# Fitting a helical minibinder to a bacterial nuclease

How does a binder cover exposed hydrophobic side chains while also satisfying the backbone groups and charges among them? This site on a bacterial putative pre-16S rRNA nuclease poses that problem: a loop and strand bearing methionine and leucines lie beside a helix with both greasy and acidic residues.

Target sequence: MKYLGIDYGTKRIGLAIGDDMTKLALPLTTLTSQSEKDALAAITRIIMEEHIGKAVVGKPTTKEGKFRSITKHAETFCKKLYLHAGIQVVFFDERLTSKAADALIRERSQQGAGRDELAAMVILQNYLDWQLNTGV

The starting minibinder, 87 residues long: DRKVEKLRRNLEQLAREIQEEMKKAETIKELRQIAKRYQKEFLKQVGEPYEETDEDDEEEDKEIREIARKVFKEMVELFREAIEKLA

Here is the predicted structure of the unmutated complex.
């Protein structure tokens, strides 16, 4: 199975790709300055072209576990992506991993550093590592 | 010395080291440990923060990301091939 990692933002969306054989994520691209409709269409096209079976979207949370307004947008995005692409979409909480330093890179990308596909790579890699460690 | 050219040389060196280590690996678990170590080093080299950039630095960052992505993709393909050999 192939996976799409997604670092969701209203302005930019980072994308990464990985698979079950290697359990290794790599950066793919960043989508910028698009309507949500155009972003969903572009992501659906990638899903079909790359034969993606599951999407993994990072769950933005505070230290105290409180959700930010971007979290609600990300949840809505996940539901719309499922409806558009017809694949399972996982809303993944990175606090399940011990890679806090990697999460810092993801936060910087969301603040406009232009490294959104690297943040998506970290999200997806944390998910794949979690699968290996838990046997799922 | 351009930042991009230094990064290219560093990533090419990492790729050579990865290939040599993968040849010695006897299990898929060992191959995965090797790949994860070099993925972490890759992130360190291209994900290091620096101060907010102007337009010229933005173009350099794009070029850095493209080089890194290409090298990392090659690494993943070598890793995939090595897994298939052991399977």

Every structure and binding verdict here comes from computation, not from experiment. Each step makes one or more swaps in the template, the best design so far. Target residues are always marked as such; all others belong to the binder, which engages mainly through its second and third helices.

## The two helices and their connecting loop

What does R32L do on the second helix? It gives a poorer predicted binder. R32 hydrogen-bonds to the backbone of target M21, which a leucine side chain cannot do. The variant has no reliable placement, so the missing bond is only a likely cause.

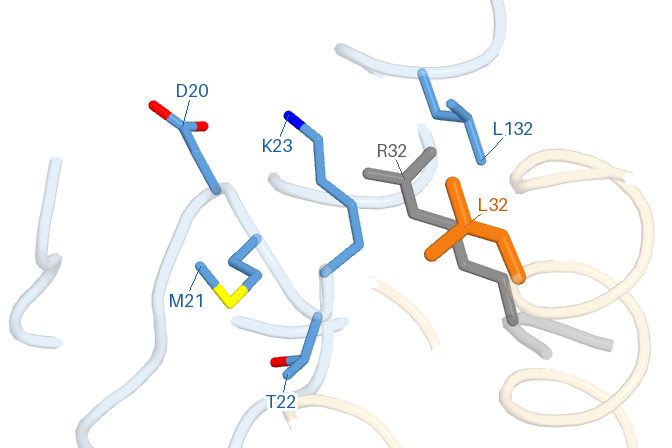
R32L near target M21, T22, K23 and L132, with the old side chain gray, the new one orange and target residues blue. These views use one predicted model apiece and draw its polar contacts as dashes; the text follows the consensus of the predictions, so the two can differ.

What about E48I and Y50I in the loop, with K73E on the third helix? The prediction is essentially level, and the template stays. Position 48 gives up a backbone hydrogen bond to target R115, and position 50 stops grazing that residue. E73 settles against target L26, while Q39 loses its packing with target L24. These changes may cancel or simply matter little.

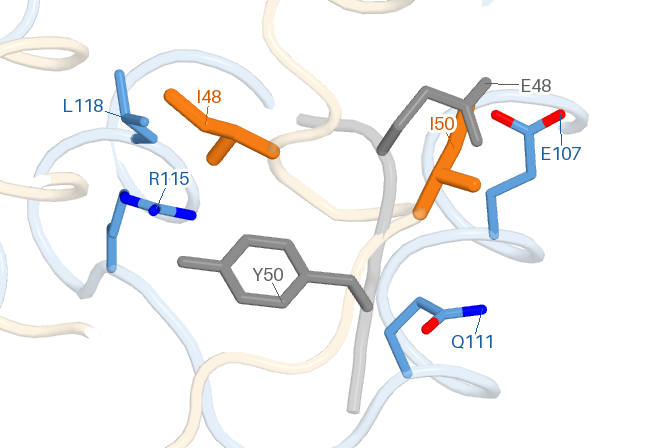
E48I and Y50I near target E107, Q111, R115 and L118, with the old binder laid onto the new pose.

How do Q39E and F79L, one on each helix, fare? They come out behind in the prediction, with an uncertain pose. Q39 hydrogen-bonds to target Q125 and the backbone of target A25, and F79 rests on target T22. Glutamate replaces a hydrogen-bond donor with a charge, and leucine covers less surface than phenylalanine; either could be responsible.

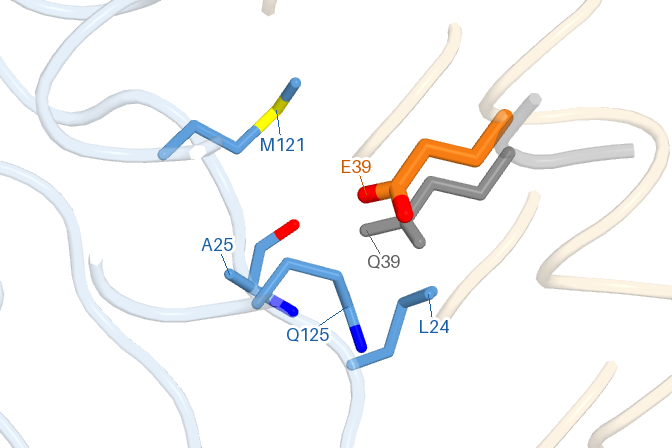
Q39E among target L24, A25, M121 and Q125.

What follows from K36N on the second helix and I83W on the third? The modelled interaction gets weaker. K36 forms a salt bridge with target D129, and I83 fits against target M21 and T22. Asparagine lacks the charge and tryptophan may be too bulky, but no dependable structure emerges to test either idea.

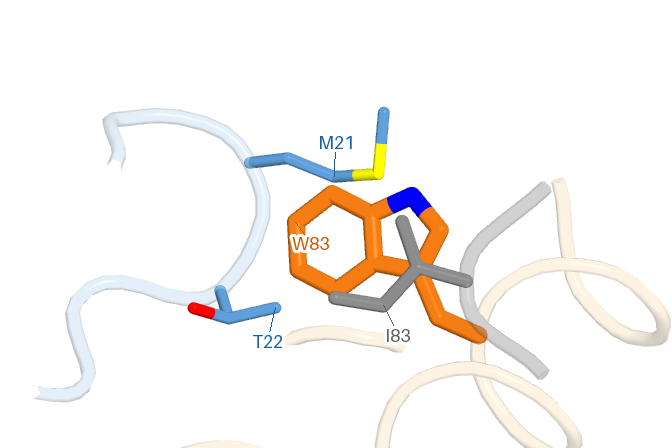
I83W beside target M21 and T22.

And G47F at the end of the second helix, with E51D in the loop? This design is superior by the score and becomes the template. Glycine only skims the target, whereas F47 lies against target P27 and L118, and its backbone hydrogen-bonds to target R108. The binder shifts, bringing L43 to target I105 and taking V46 off target L118. Position 51 has no lasting contact either way, so the ring's hydrophobic coverage is the likelier cause, though it is not tested alone.

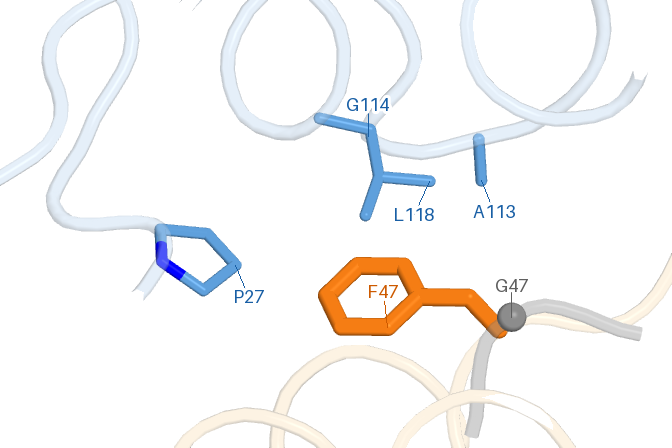
G47F near target P27, A113, G114 and L118, with the old binder laid onto the new pose.

## The central strand and its charged borders

What happens with Q39H, midway along the second helix? The variant falls far behind in the prediction and cannot be placed with confidence. Q39 still touches target L24 and hydrogen-bonds to target A25 and Q125. In this template, a stiffer histidine may be unable to match that geometry.

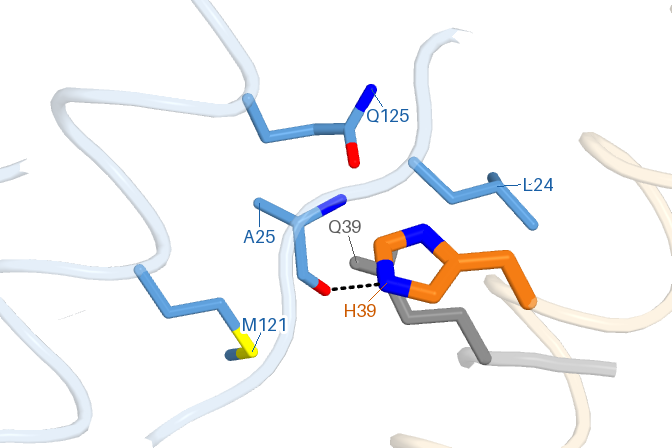
Q39H among target L24, A25, M121 and Q125.

How does the design respond to R32E, F47E and R69F, spread over both helices? It is a much poorer predicted binder, with no trustworthy pose. The arginines hydrogen-bond to the target backbone at M21 and L28, and R69 also pairs with target E117. Their replacements can do neither job, and E47 puts a charge where a ring covers target P27 and L118. The blame cannot be divided.

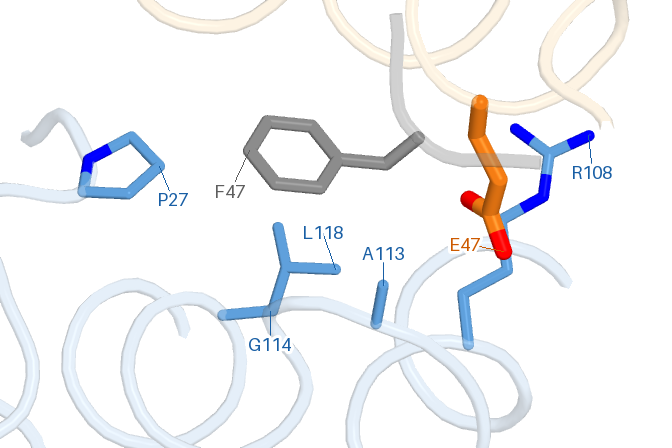
F47E near target P27, R108 and L118, with the variant laid onto the earlier pose.

What comes of L31V and K36R on the second helix? The modelled interaction gets stronger, and both swaps are kept. Position 31 makes no stable contact before or after. R36, like the lysine, meets target L24 and Q125 and pairs with target D129. Elsewhere, R32 gains target L132 and F79 gains target L24, while R80 leaves target T22. Arginine's broad charged group may suit the aspartate, but the contacts do not settle the reason.

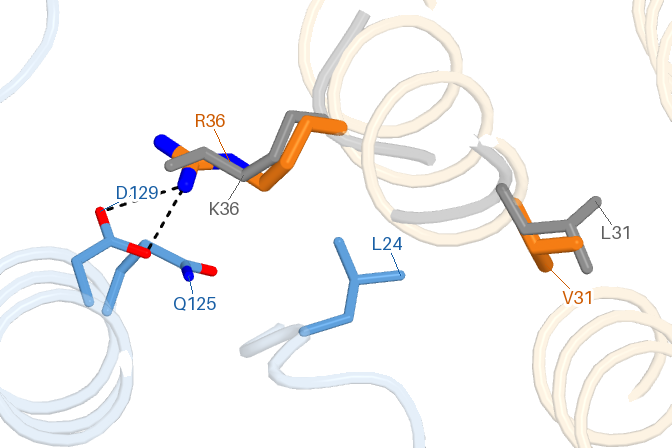
K36R and L31V with target L24, Q125 and D129.

What about L43D on the second helix, with R65Q and F72W on the third? The result is far inferior by the score, and its pose is unresolved. L43 sits among target P27, I105 and M121, where burying an aspartate should be costly. Glutamine also cannot keep R65's salt bridge to target E117, and tryptophan may crowd F72's place against target L24 and L26. Any of these could contribute.

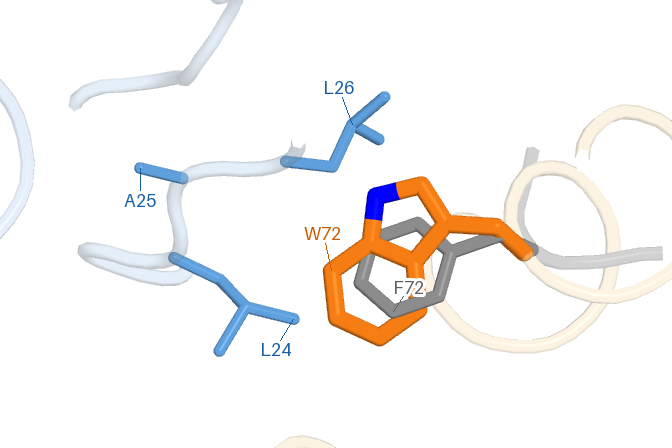
F72W near target L24, A25 and L26, with the variant laid onto the earlier pose.

Does Y38W, alone on the second helix, make a difference? It comes out ahead in the prediction and joins the template. Tyrosine has no consistent hold on the target, while tryptophan reaches target L24 and L26. Its larger ring probably shields these leucines from water. F72 meanwhile trades target L24 for target I17, and R69 loses its bond to the backbone of target L28.

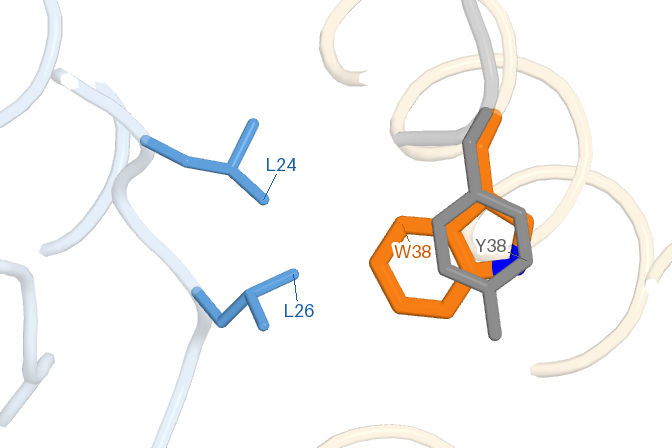
Y38W beside target L24 and L26.

How do L43F and K44R on the second helix fare with Y50F in the loop? The modelled interaction gets much weaker. F43 keeps target I105 and M121 but loses target P27, and F47 loses both target P27 and its bond to target R108. R44 newly meets target L104, while position 50 stays peripheral. The bulkier residue at 43 may unseat F47, although this step does not isolate it.

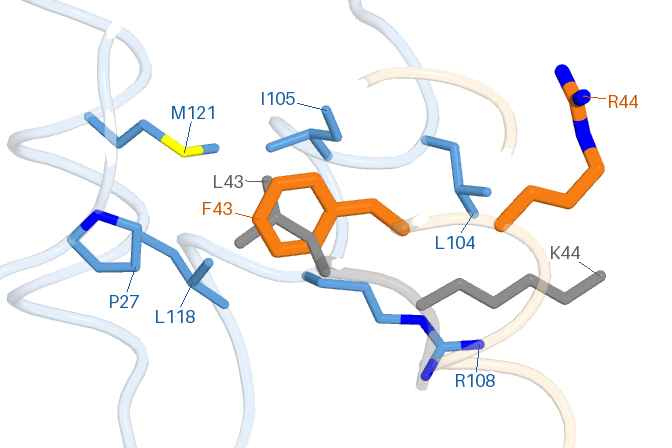
L43F and K44R with target P27, L104, I105, R108, L118 and M121.

What happens when Q39H comes with R65K and K73D on the third helix? The design is a better predicted binder, and all three swaps carry forward. H39 retains target L24 and the backbone bond to target A25, but drops the bond to target Q125. K65 preserves the salt bridge to target E117, and position 73 ceases to brush target E50. R32 gains target L132, and R69 gains target L26 while nearing the like-charged target K2.

Q39H alone scores far lower on an earlier template, so its effect appears to depend on its companions or on the swaps adopted in between. The contacts do not show which.

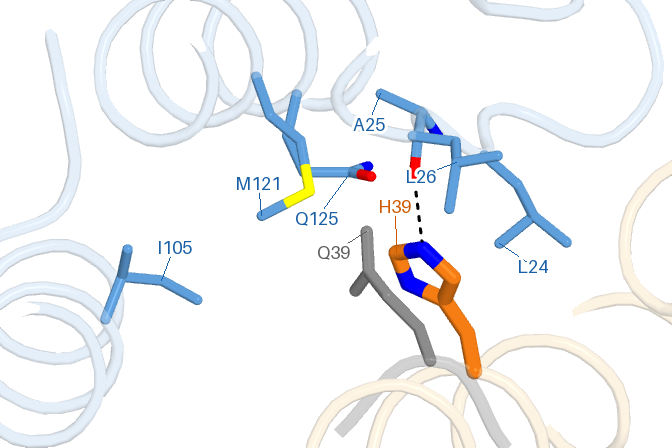
Q39H with target L24, A25, L26, I105, M121 and Q125.

## The target's loop and the rim of the interface

What do R80Y and I83W do near the end of the third helix? They leave the design inferior by the score. Y80 offers target D19 a hydrogen bond in place of a salt bridge, and W83 stays on target M21, but both positions lose target T22. W38 and F79 also come away from target L24. New contacts from R32, M75 and V76 apparently fail to compensate.

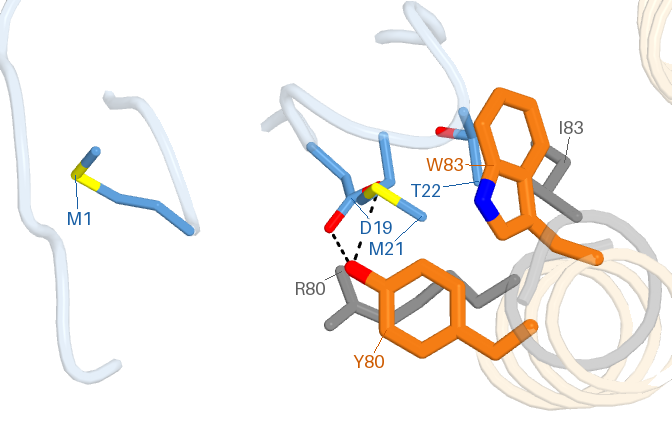
R80Y and I83W near target M1, D19, M21 and T22.

And F42L on the second helix, with F79M and R80A on the third? This step comes out far behind in the prediction. L42 scarcely reaches target L26, on which F42 rests, and M79 loses target L24. A80 keeps only target M21, giving up the salt bridge to target D19. Thinner packing and the missing charge plausibly add up.

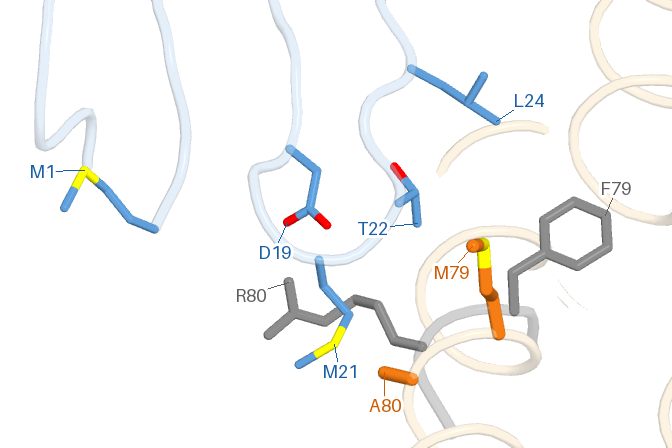
R80A and F79M near target M1, D19, M21, T22 and L24.

What is the effect of R32I and V76Y, one on each helix? Predicted binding is much weaker, and no convincing pose is found. Isoleucine cannot supply R32's hydrogen bond to the backbone of target M21, and tyrosine may not fit where the compact V76 meets target D19. Both remain conjectures.

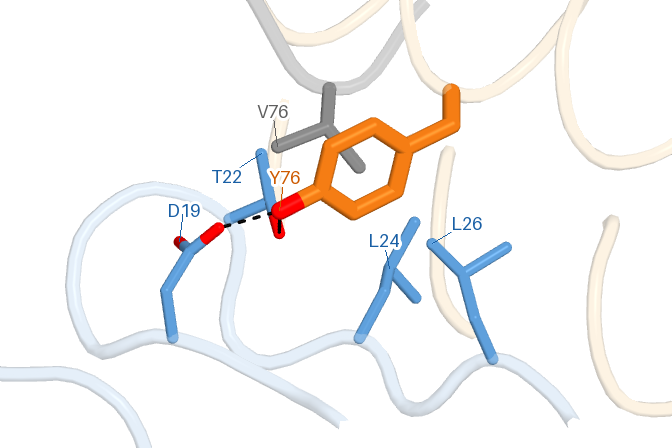
V76Y near target D19, T22, L24 and L26.

Does Y50Q in the connecting loop matter? The score is about unchanged, and the template is retained. Neither side chain holds a contact with the target, which probably explains the tolerance, even though R80 slips off target T22.

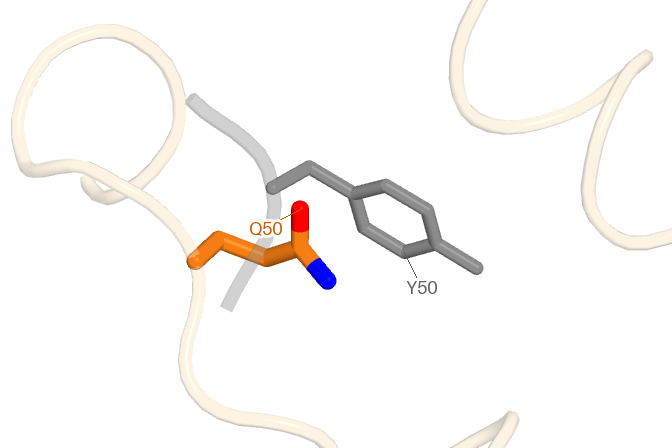
Y50Q, with no target residue close enough to be drawn.

## The interface as a whole

The best design carries L31V, K36R, Y38W, Q39H, G47F, E51D, R65K and K73D. It is a far better predicted binder than the start, with a confidently modelled interface.

Its sequence: DRKVEKLRRNLEQLAREIQEEMKKAETIKEVRQIARRWHKEFLKQVFEPYDETDEDDEEEDKEIKEIARKVFDEMVELFREAIEKLA

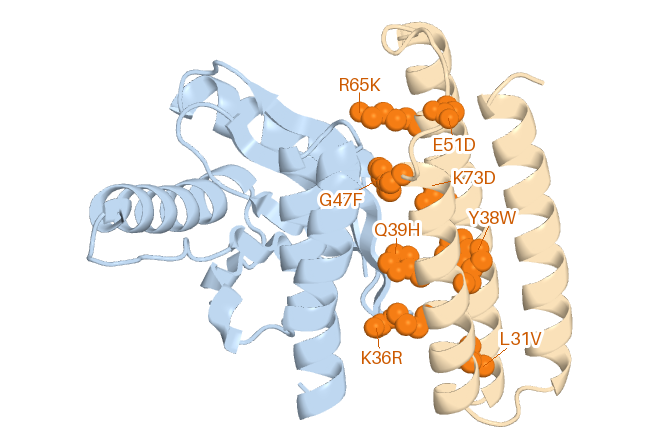
The whole final complex, with the target pale blue, the binder pale orange and side chains that differ from the start as orange spheres.

So what does this target want? The predictions favor broad hydrophobic cover: aromatic rings at 38, 42, 72 and 79 over target L24 and L26, phenylalanine at 47 against target P27 and L118, leucine at 43 on target M121, and isoleucine at 83 by target M21 and T22. Only tryptophan at 38 shows its benefit in isolation.

Around that core, they favor positive side chains at 36, 65 and 80, facing target D129, E117 and D19. They also favor hydrogen bonds to the target backbone, from arginine at 32 and from glutamine or, in a suitable setting, histidine at 39. Loop position 50 appears tolerant.

Judging mostly from combined swaps, the predictions argue against acids at 32, 39, 43 or 47, removing the salt bridges, replacing the rings at 42 and 79, and adding bulk at 43, 72, 76 or 83, where side chains already meet the target.